# Replacements in an antibody Fv modelled against a BON domain-containing protein

The target is a BON domain-containing protein from Pedobacter sp. PACM 27299.

Target sequence: MKTDEEIRKEVILAIQGEPILNQTELNVVVKDGIVTMMGTVNSSSKKFSAWRIAAGIQSVRAVELEIIVLPALNVNKGDDIKRFF

Starting Fv, numbered sequentially along each chain: VH: DVQLQESGPSLVKPSQTLSLTCSVTGDSITRRISSWIRKFPGNRLEYMGYVLPTGVTYYNPSLKSRISITRDTSKNQYYLDLNSVTTEDTATYYCANGSLRYWGQGTLVTVSA VL: DIVLTQSPATLSVTPGNSVSLSCRASQSIPPFLHWYQQKSHESPRLLIKYVKALASGIPSRFRGRGRGTRFRLSINSVETEDFGMYFCQQDFDDFYTFGGGTKLEIK

Folding the sequences together gives this model.
């Protein structure tokens, strides 16, 4: 049985290892096997990728996304916007 | 357990500003997305807008400059102001978290002369 | 804007029978379709997240399915406590919307 902290670390590592989620900063909270991810992304594809990653992890009972898609929020050279809790 | 409770007037005259408060317990509004939703008499639901943990807001385009969502983090409360109301703004107003799992009980606001 | 069209507007059923409620999206919204129940004088209650995931405490007689633009909520063997309004909701893009609802009523 994985603890909530073990699940949280696994989710964070999986997000960090996903190429389309590079430069994306999501806060991850786990309680009783329920993963909540919070933040903003600049495309629906990134939101979908975050959901797929968390839902695919063993011992995750449920996924809750509080991720807002903001297409105008783009990262380019010289611009970097951080979304942390 | 997160709990949300709406409060404010139940009757507002046309052209006035509708102002509501959502009081939140069980979590901090600085860590969660805070939302406003309304239900019209015909059972149509409308997502009005939200405020991010950072304080950045997003509003339904249909409400444009009429809507303002603000907060007081020291009281763990967030607020809805809807300007220049008409009878078409008569609805039950709900506050909810960003994932829409936790809802307040709702408060009916009637706009009538 | 992503429009969710629910049908039928009203569905009359005798308890014990099964029903299926429809929600159609104006564009593909993969897993970002959710279902809520609302009884008279109550707040909406989350039934299903991400097309088919039952929320905690929801009986297994509720089932969600769908893909692309077409989604359904099924209630196997309707019970008297199931009557009320049902809404689909999407959070796919930056503009969240609800369907117009289906009223489930006793026949």
């Amino acid at each position: 049985m994985k603890t909530d902290e073990e699940i949280r670390k696994e989710v964070i590592l999986a997000i960090q290892g996903e190429p389309i989620l590079n430069q994306t900063e999501l806060n991850v909270v786990v309680k009783d096997g329920i993963v909540t991810m919070m933040g903003t992304v600049n495309s629906s594809s990134k939101k979908f990728s975050a959901w797929r990653i968390a839902a695919g992890i063993q011992s995750v009972r449920a996924v809750e996304l509080e991720i807002i898609v903001l297409p105008a929020l783009n990262v380019n050279k010289g611009d970097d916007i951080k979304r942390f809790f | 357990d997160v709990q949300l409770q709406e409060s404010g007037p139940s009757l507002v005259k046309p052209s006035q500003t509708l102002s509501l408060t959502c009081s939140v317990t069980g979590d901090s509004i600085t860590r969660r997305i805070s939302s406003w939703i309304r239900k019209f008499p015909g059972n149509r639901l409308e997502y009005m807008g939200y405020v991010l943990p950072t304080g950045v807001t997003y509003y339904n385009p249909s409400l444009k400059s009429r809507i303002s969502i603000t907060r007081d983090t020291s009281k763990n409360q967030y607020y809805l102001d809807l300007n220049s109301v008409t009878t078409e703004d008569t609805a039950t107003y709900y506050c909810a978290n960003g994932s829409l799992r936790y809802w307040g009980q709702g408060t009916l606001v009637t706009v009538s002369a | 804007d992503i429009v969710l069209t629910q049908s039928p507007a009203t569905l009359s059923v005798t308890p014990g029978n099964s029903v299926s409620l429809s929600c159609r999206a104006s564009q593909s919204i993969p897993p970002f379709l959710h279902w809520y129940q609302q009884k008279s004088h109550e707040s909406p209650r989350l039934l299903i997240k991400y097309v088919k995931a039952l929320a905690s405490g929801i009986p297994s007689r509720f089932r969600g399915r769908g893909r692309g633009t077409r989604f359904r909520l099924s209630i196997n063997s309707v019970e008297t406590e199931d009557f009320g309004m049902y809404f689909c909701q999407q959070d796919f893009d930056d503009f969240y919307t609800f369907g117009g609802g289906t009223k489930l009523e006793i026949k």

All structures and outcomes here are model predictions, and none has been tested experimentally.

## Light-chain p.Phe92Asn

This replacement leaves predicted affinity about unchanged. Phe92, in CDR-L3, packs against target Ser44 and hydrogen-bonds to it through the backbone. In a shifted pose, the smaller Asn only grazes target Ser44 and Val69. The contacts do not explain why the loss costs so little. The starting Fv remains the working design.

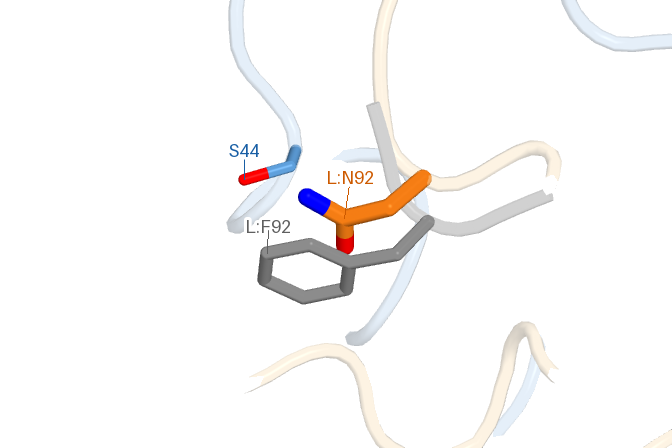
Light-chain p.Phe92Asn beside target Ser44, with the old side chain gray, the new one orange and target residues blue. Throughout, dashed lines are the polar contacts of just the one model drawn; the description keeps to bonds found in a majority of the models.

## Heavy-chain p.Gly98Val

In the model, p.Gly98Val renders the binder stickier toward the target. Gly98, in CDR-H3, hardly reaches target Glu66, whereas Val packs against it. Glutamate has a nonpolar stem beneath its charged tip, and covering that stem may explain the gain. The benefit comes despite a shift that removes the backbone hydrogen bond from heavy-chain Ile33 to Glu66 and some packing on target Glu64 and Ile68. This variant becomes the working design.

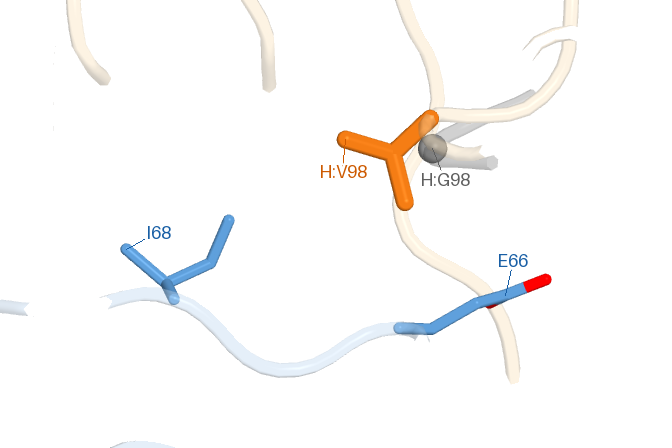
Heavy-chain p.Gly98Val with target Glu66 and Ile68.

## Heavy-chain p.Leu52Met + p.Ser99Arg

Together, these replacements greatly reduce predicted affinity. Met52, in CDR-H2, packs on target Ile68, which Leu only brushed. In CDR-H3, Ser99 hydrogen-bonds to target Glu64, while Arg lies against Glu64 and Glu66 without forming a salt bridge. The pose moves, and heavy-chain Asn97 and Val98 lose their hold on Glu66. Arginine may be too bulky here despite its complementary charge, but neither replacement is tested alone. Both are discarded.

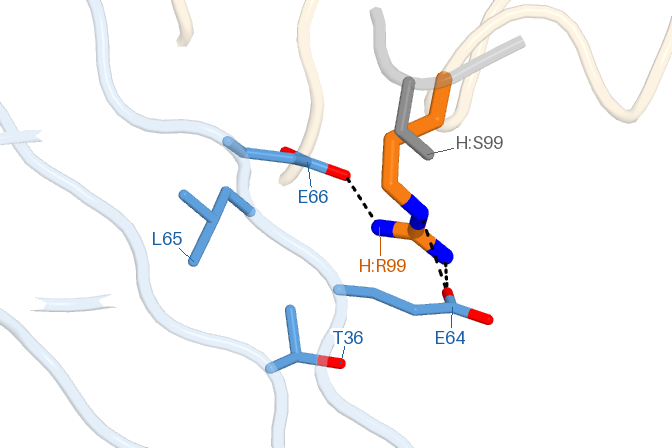
Heavy-chain p.Ser99Arg with target Thr36, Glu64, Leu65 and Glu66.

## Light-chain p.Tyr50Asn

This variant's computed affinity sinks far below that of the working design. Tyr50, in CDR-L2, packs on target Trp51 and Leu65 and hydrogen-bonds to the Leu65 backbone. Asn makes only glancing contact with target Trp51 and Val63, and the pose shifts. It can form hydrogen bonds but apparently lacks the reach and broad ring needed here. Tyr50 stays.

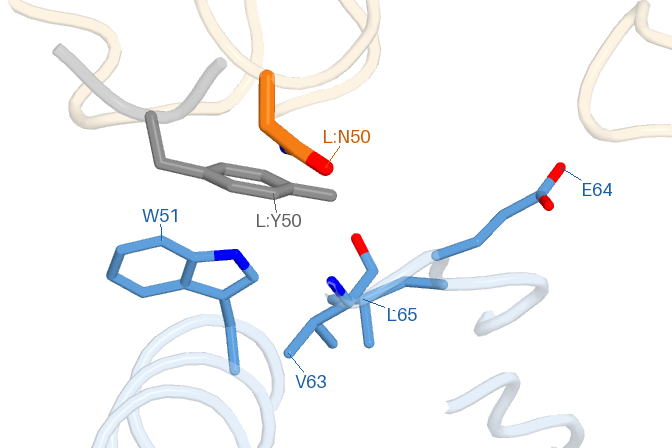
Light-chain p.Tyr50Asn with target Trp51, Val63, Glu64 and Leu65.

## Heavy-chain p.Tyr50Gln

With p.Tyr50Gln, the modelled grip on the target loosens. This CDR-H2 tyrosine rests on target Ile68, which Gln scarcely meets. As the binder moves, heavy-chain Leu52 picks up Ile68 and Ser99 bonds to the target Leu65 backbone, but Asn97 and Val98 lose their contacts with target Glu66. A flexible amide is probably a poorer cover for isoleucine than an aromatic ring. The tyrosine is retained.

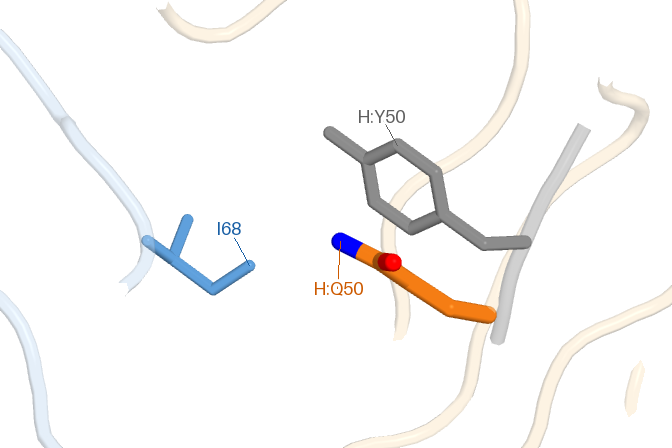
Heavy-chain p.Tyr50Gln with target Ile68.

## Heavy-chain p.Thr30Ser + light-chain p.Phe92Trp

This pair raises predicted affinity. Position 30, in CDR-H1, makes no steady target contact as either Thr or Ser. Trp92 preserves the backbone hydrogen bond and packing with target Ser44, and its larger ring also reaches target Phe48. Light-chain Tyr50 meanwhile loses its packing on target Leu65. The added aromatic contact is a plausible source of the gain, although the pairing prevents assigning credit. Both replacements enter the working design.

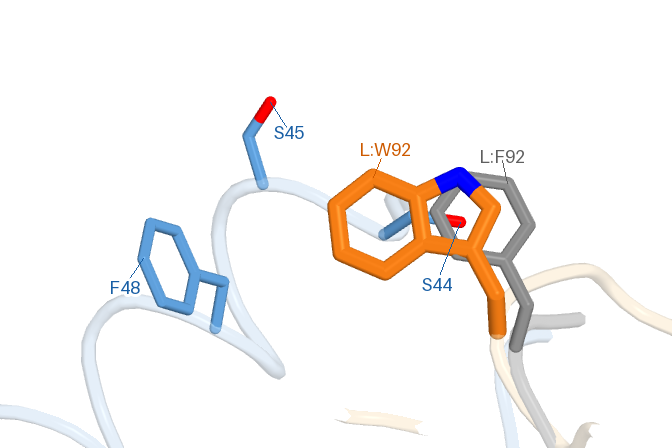
Light-chain p.Phe92Trp with target Ser44, Ser45 and Phe48.

## Light-chain p.Asp94Asn

In the model, p.Asp94Asn makes the binder no more or less sticky. Asp94, in CDR-L3, packs on target Pro71, while Asn only skims Val69 and Pro71. Light-chain Tyr50 regains its packing on target Leu65 as Trp92 loses target Phe48. The negative charge seems dispensable beside these nonpolar residues. The working design keeps Asp94.

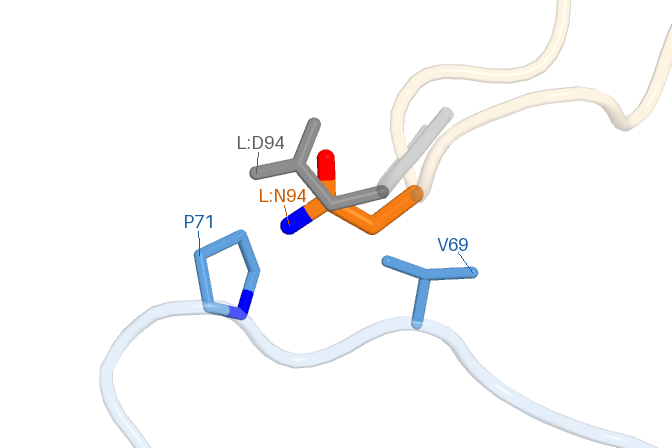
Light-chain p.Asp94Asn with target Val69 and Pro71.

## Heavy-chain p.Val98Tyr

The p.Val98Tyr replacement reduces predicted affinity. Tyr extends Val's packing on target Glu66 to include Ile68, but the pose changes. Heavy-chain Leu52 gains contact with Ile68, and light-chain Asp94 moves from target Pro71 to Val69. Light-chain Asp91 loses its salt bridge to target Lys47, and Trp92 leaves target Phe48. The large ring appears to gain local contact at the expense of the light chain's fit. Val98 remains.

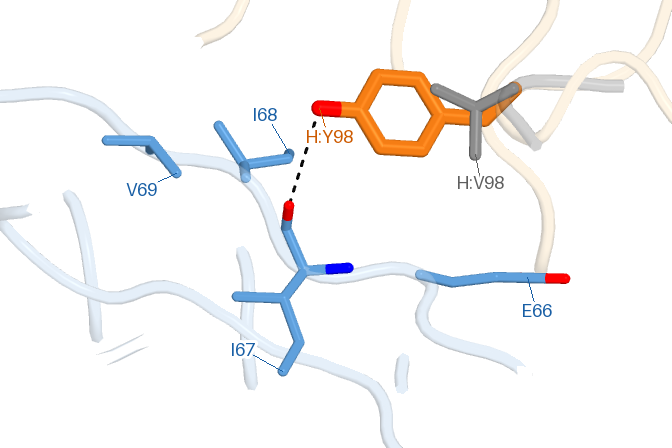
Heavy-chain p.Val98Tyr with target Glu66, Ile67, Ile68 and Val69.

## Light-chain p.Tyr50Thr

The affinity of this variant probably falls below that of the working design, according to the model. Thr still packs on target Trp51 but loses tyrosine's hydrogen bond to the target Leu65 backbone. Together with the Asn variant, this suggests that a short polar side chain cannot serve both partners. Tyr50 is again retained.

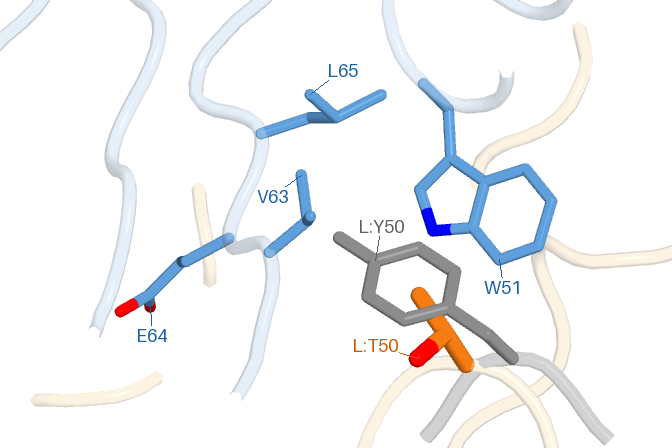
Light-chain p.Tyr50Thr with target Trp51, Val63, Glu64 and Leu65.

## Light-chain p.Pro30Gly

With p.Pro30Gly, the predicted grip tightens. Both Pro and Gly at this CDR-L1 position lie at the fringe of target Phe48, so the contacts do not explain the improvement. Glycine permits backbone conformations that proline forbids and might let the loop settle more comfortably. Gly30 joins the working design.

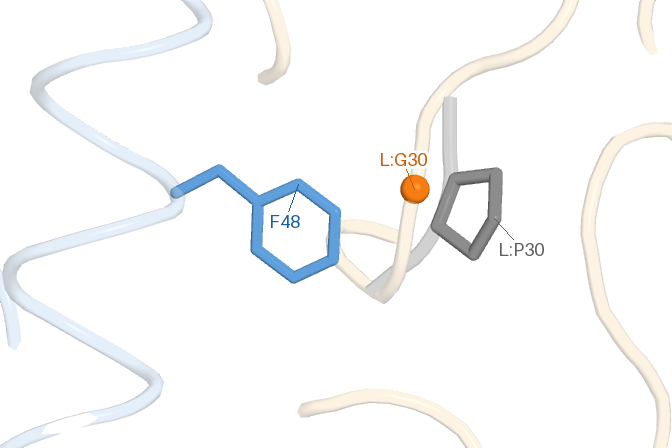
Light-chain p.Pro30Gly beside target Phe48.

## Heavy-chain p.Asn97His + light-chain p.Trp92Val

These replacements lower predicted affinity. Asn97, in CDR-H3, now only grazes target Glu66, and His makes no steady contact. Val92 gives up Trp's contacts with target Ser44 and Phe48, forming a backbone hydrogen bond to Lys47 instead.

In the shifted pose, heavy-chain Arg32 engages target Thr36 and Ile33 bonds to Glu66. However, Ile33 loses its packing on target Ile68, Val98 leaves Glu66, and Ser99 loses its bond to target Glu64. Either replacement could drive this rearrangement, and neither is kept.

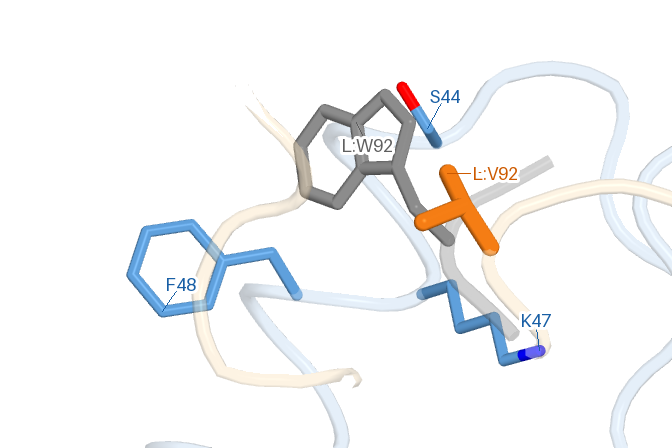
Light-chain p.Trp92Val with target Ser44, Lys47 and Phe48.

## Heavy-chain p.Arg101Lys + light-chain p.Asp94Asn

This combination leaves the binder about as sticky as before in the model. Lys101, in CDR-H3, maintains arginine's salt bridge to target Glu64 and adds packing, although heavy-chain Ser99 loses its hydrogen bond to that residue. Asp and Asn at light-chain position 94 both just brush target Val69 and Pro71. Since p.Asp94Asn was neutral earlier, either positive side chain probably suits position 101. The working design is unchanged.

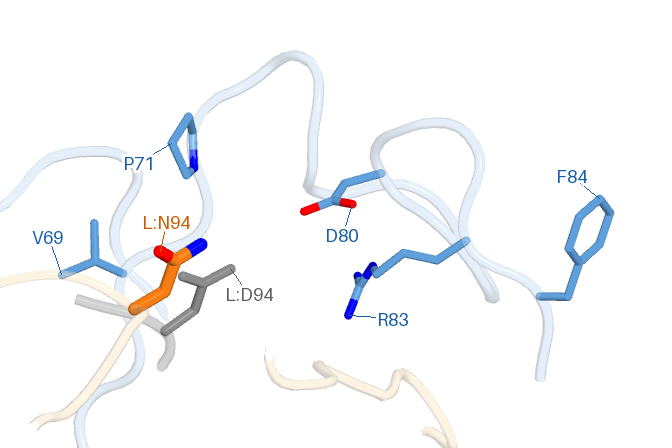
Light-chain p.Asp94Asn with target Val69, Pro71, Asp80, Arg83 and Phe84.

## Light-chain p.Pro31Tyr

This replacement reduces computed affinity. Pro31, in CDR-L1, packs on target Phe48 and Trp51, and Tyr does the same, so the contacts offer no clear reason. Proline's compact ring may fit these aromatic residues better, or its rigidity may support the loop. Unlike its neighbour at position 30, this proline stays.

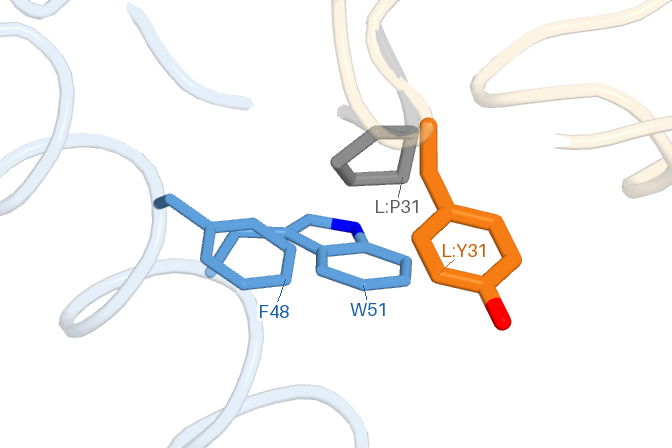
Light-chain p.Pro31Tyr with target Phe48 and Trp51.

## Heavy-chain p.Val98Ile

The p.Val98Ile variant's predicted affinity stays roughly level with the working design. Ile keeps the packing on target Glu66 and also reaches Ile68, without the change of pose seen with Tyr. A modest branched side chain seems sufficient, and extra reach brings no evident benefit. Val98 is retained.

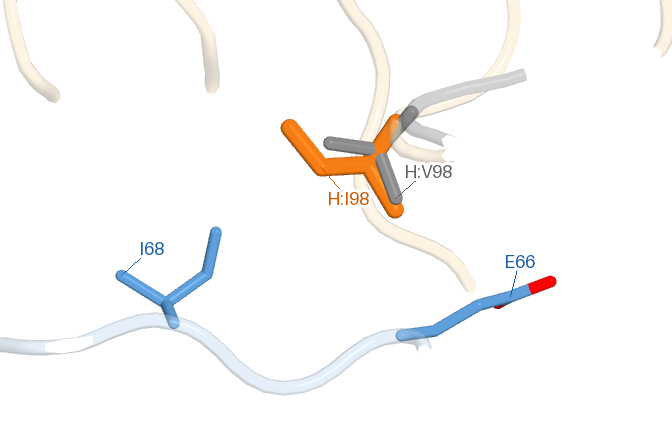
Heavy-chain p.Val98Ile with target Glu66 and Ile68.

## Heavy-chain p.Arg31Tyr + light-chain p.Phe32Tyr

With this pair, the modelled grip loosens sharply. Tyr31, in CDR-H1, packs on target Met38, which Arg hardly met. Phe32, in CDR-L1, nestles among target Lys47, Phe48, Trp51 and Leu65. Tyr32 keeps only Phe48 of these, packs on Ser44 and hydrogen-bonds to the backbones of Ser44 and Ser45.

The pose shifts, adding heavy-chain contacts with target Glu66 and Ile68. On the light chain, Pro31 loses Trp51, Tyr50 loses its bond to Leu65, and Asp91 loses its backbone bond to Lys47. The added hydroxyl at position 32 may be unsuited to this largely nonpolar site, although the heavy-chain replacement could contribute. Both are discarded.

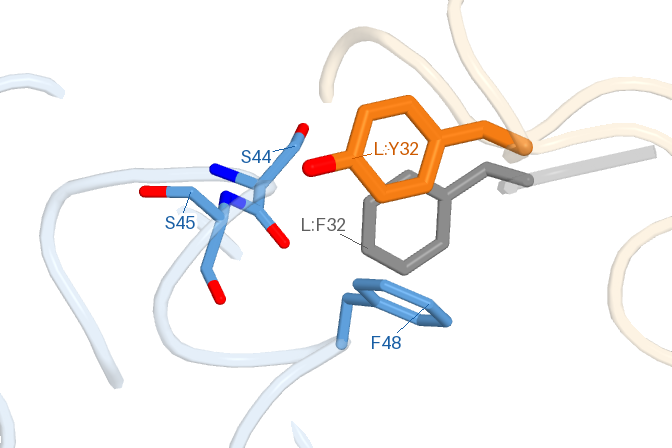
Light-chain p.Phe32Tyr with target Ser44, Ser45 and Phe48, the old binder laid onto the new pose.

## Light-chain p.Asp93His

This replacement lowers predicted affinity. Both Asp and His at this CDR-L3 position make only marginal contact with target Ser44 and Val69. However, the pose shifts and neighbouring Trp92 loses its backbone hydrogen bond to Ser44, while light-chain Tyr96 gains a hydrogen bond to target Lys47. Asp93 may matter indirectly, by helping to position the loop, and it stays.

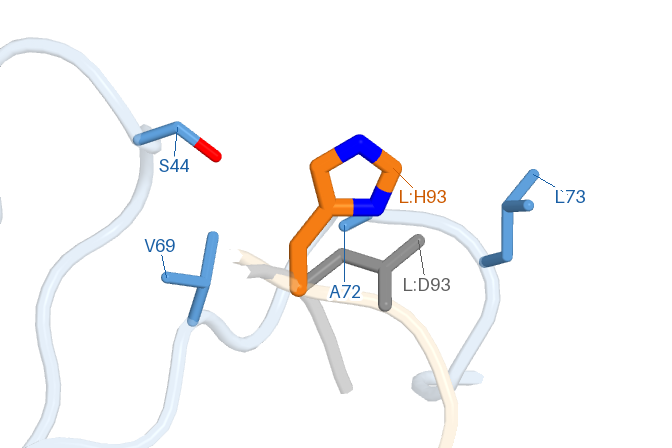
Light-chain p.Asp93His with target Ser44, Val69, Ala72 and Leu73.

## The resulting design

The best design overall carries heavy-chain p.Thr30Ser + p.Gly98Val and light-chain p.Pro30Gly + p.Phe92Trp. It is predicted to bind far better than the starting Fv, and its interface is modelled with confidence.

Final sequence: VH: DVQLQESGPSLVKPSQTLSLTCSVTGDSISRRISSWIRKFPGNRLEYMGYVLPTGVTYYNPSLKSRISITRDTSKNQYYLDLNSVTTEDTATYYCANVSLRYWGQGTLVTVSA VL: DIVLTQSPATLSVTPGNSVSLSCRASQSIGPFLHWYQQKSHESPRLLIKYVKALASGIPSRFRGRGRGTRFRLSINSVETEDFGMYFCQQDWDDFYTFGGGTKLEIK

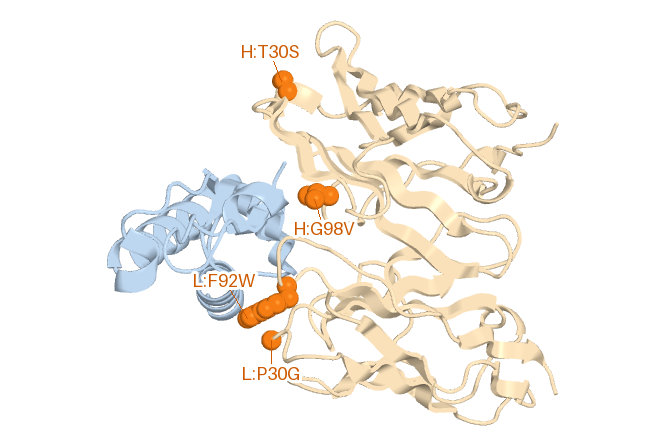
The whole final complex, with the target pale blue, the binder pale orange and side chains that differ from the start as orange spheres.

## What this target wants from a binder

Around the target's Ser44, Lys47, Phe48 and Trp51, all helical, and nearby Leu65, the predictions favor rings on the light chain. Pro31 and Phe32 cover the aromatic surface, and Tyr50 packs on Trp51 while bonding to the Leu65 backbone. Trp92, adopted as part of a pair, spans Ser44 and Phe48. The backbones of Asp91 and Trp92 bond to Lys47 and Ser44, and the supporting loops fare best with Gly30 and Asp93.

Along the target strand bearing Glu64, Glu66 and Ile68, the predictions favor heavy-chain charge combined with compact packing. Arg or Lys at 101 pairs with Glu64, which Ser99 also contacts. Arg32, never varied, pairs with Glu66, and Val or Ile at 98 packs against it. Ile33 and Tyr50 cover Ile68.

The predictions argue against smaller polar replacements for either Tyr50, tyrosine at heavy-chain 98 or light-chain 31, and histidine at light-chain 93. Heavy-chain Arg99 and light-chain Tyr32 are also suspect, though each appears only in a pair. An added local contact is a poor bargain when the binder must move off its existing contacts to make it.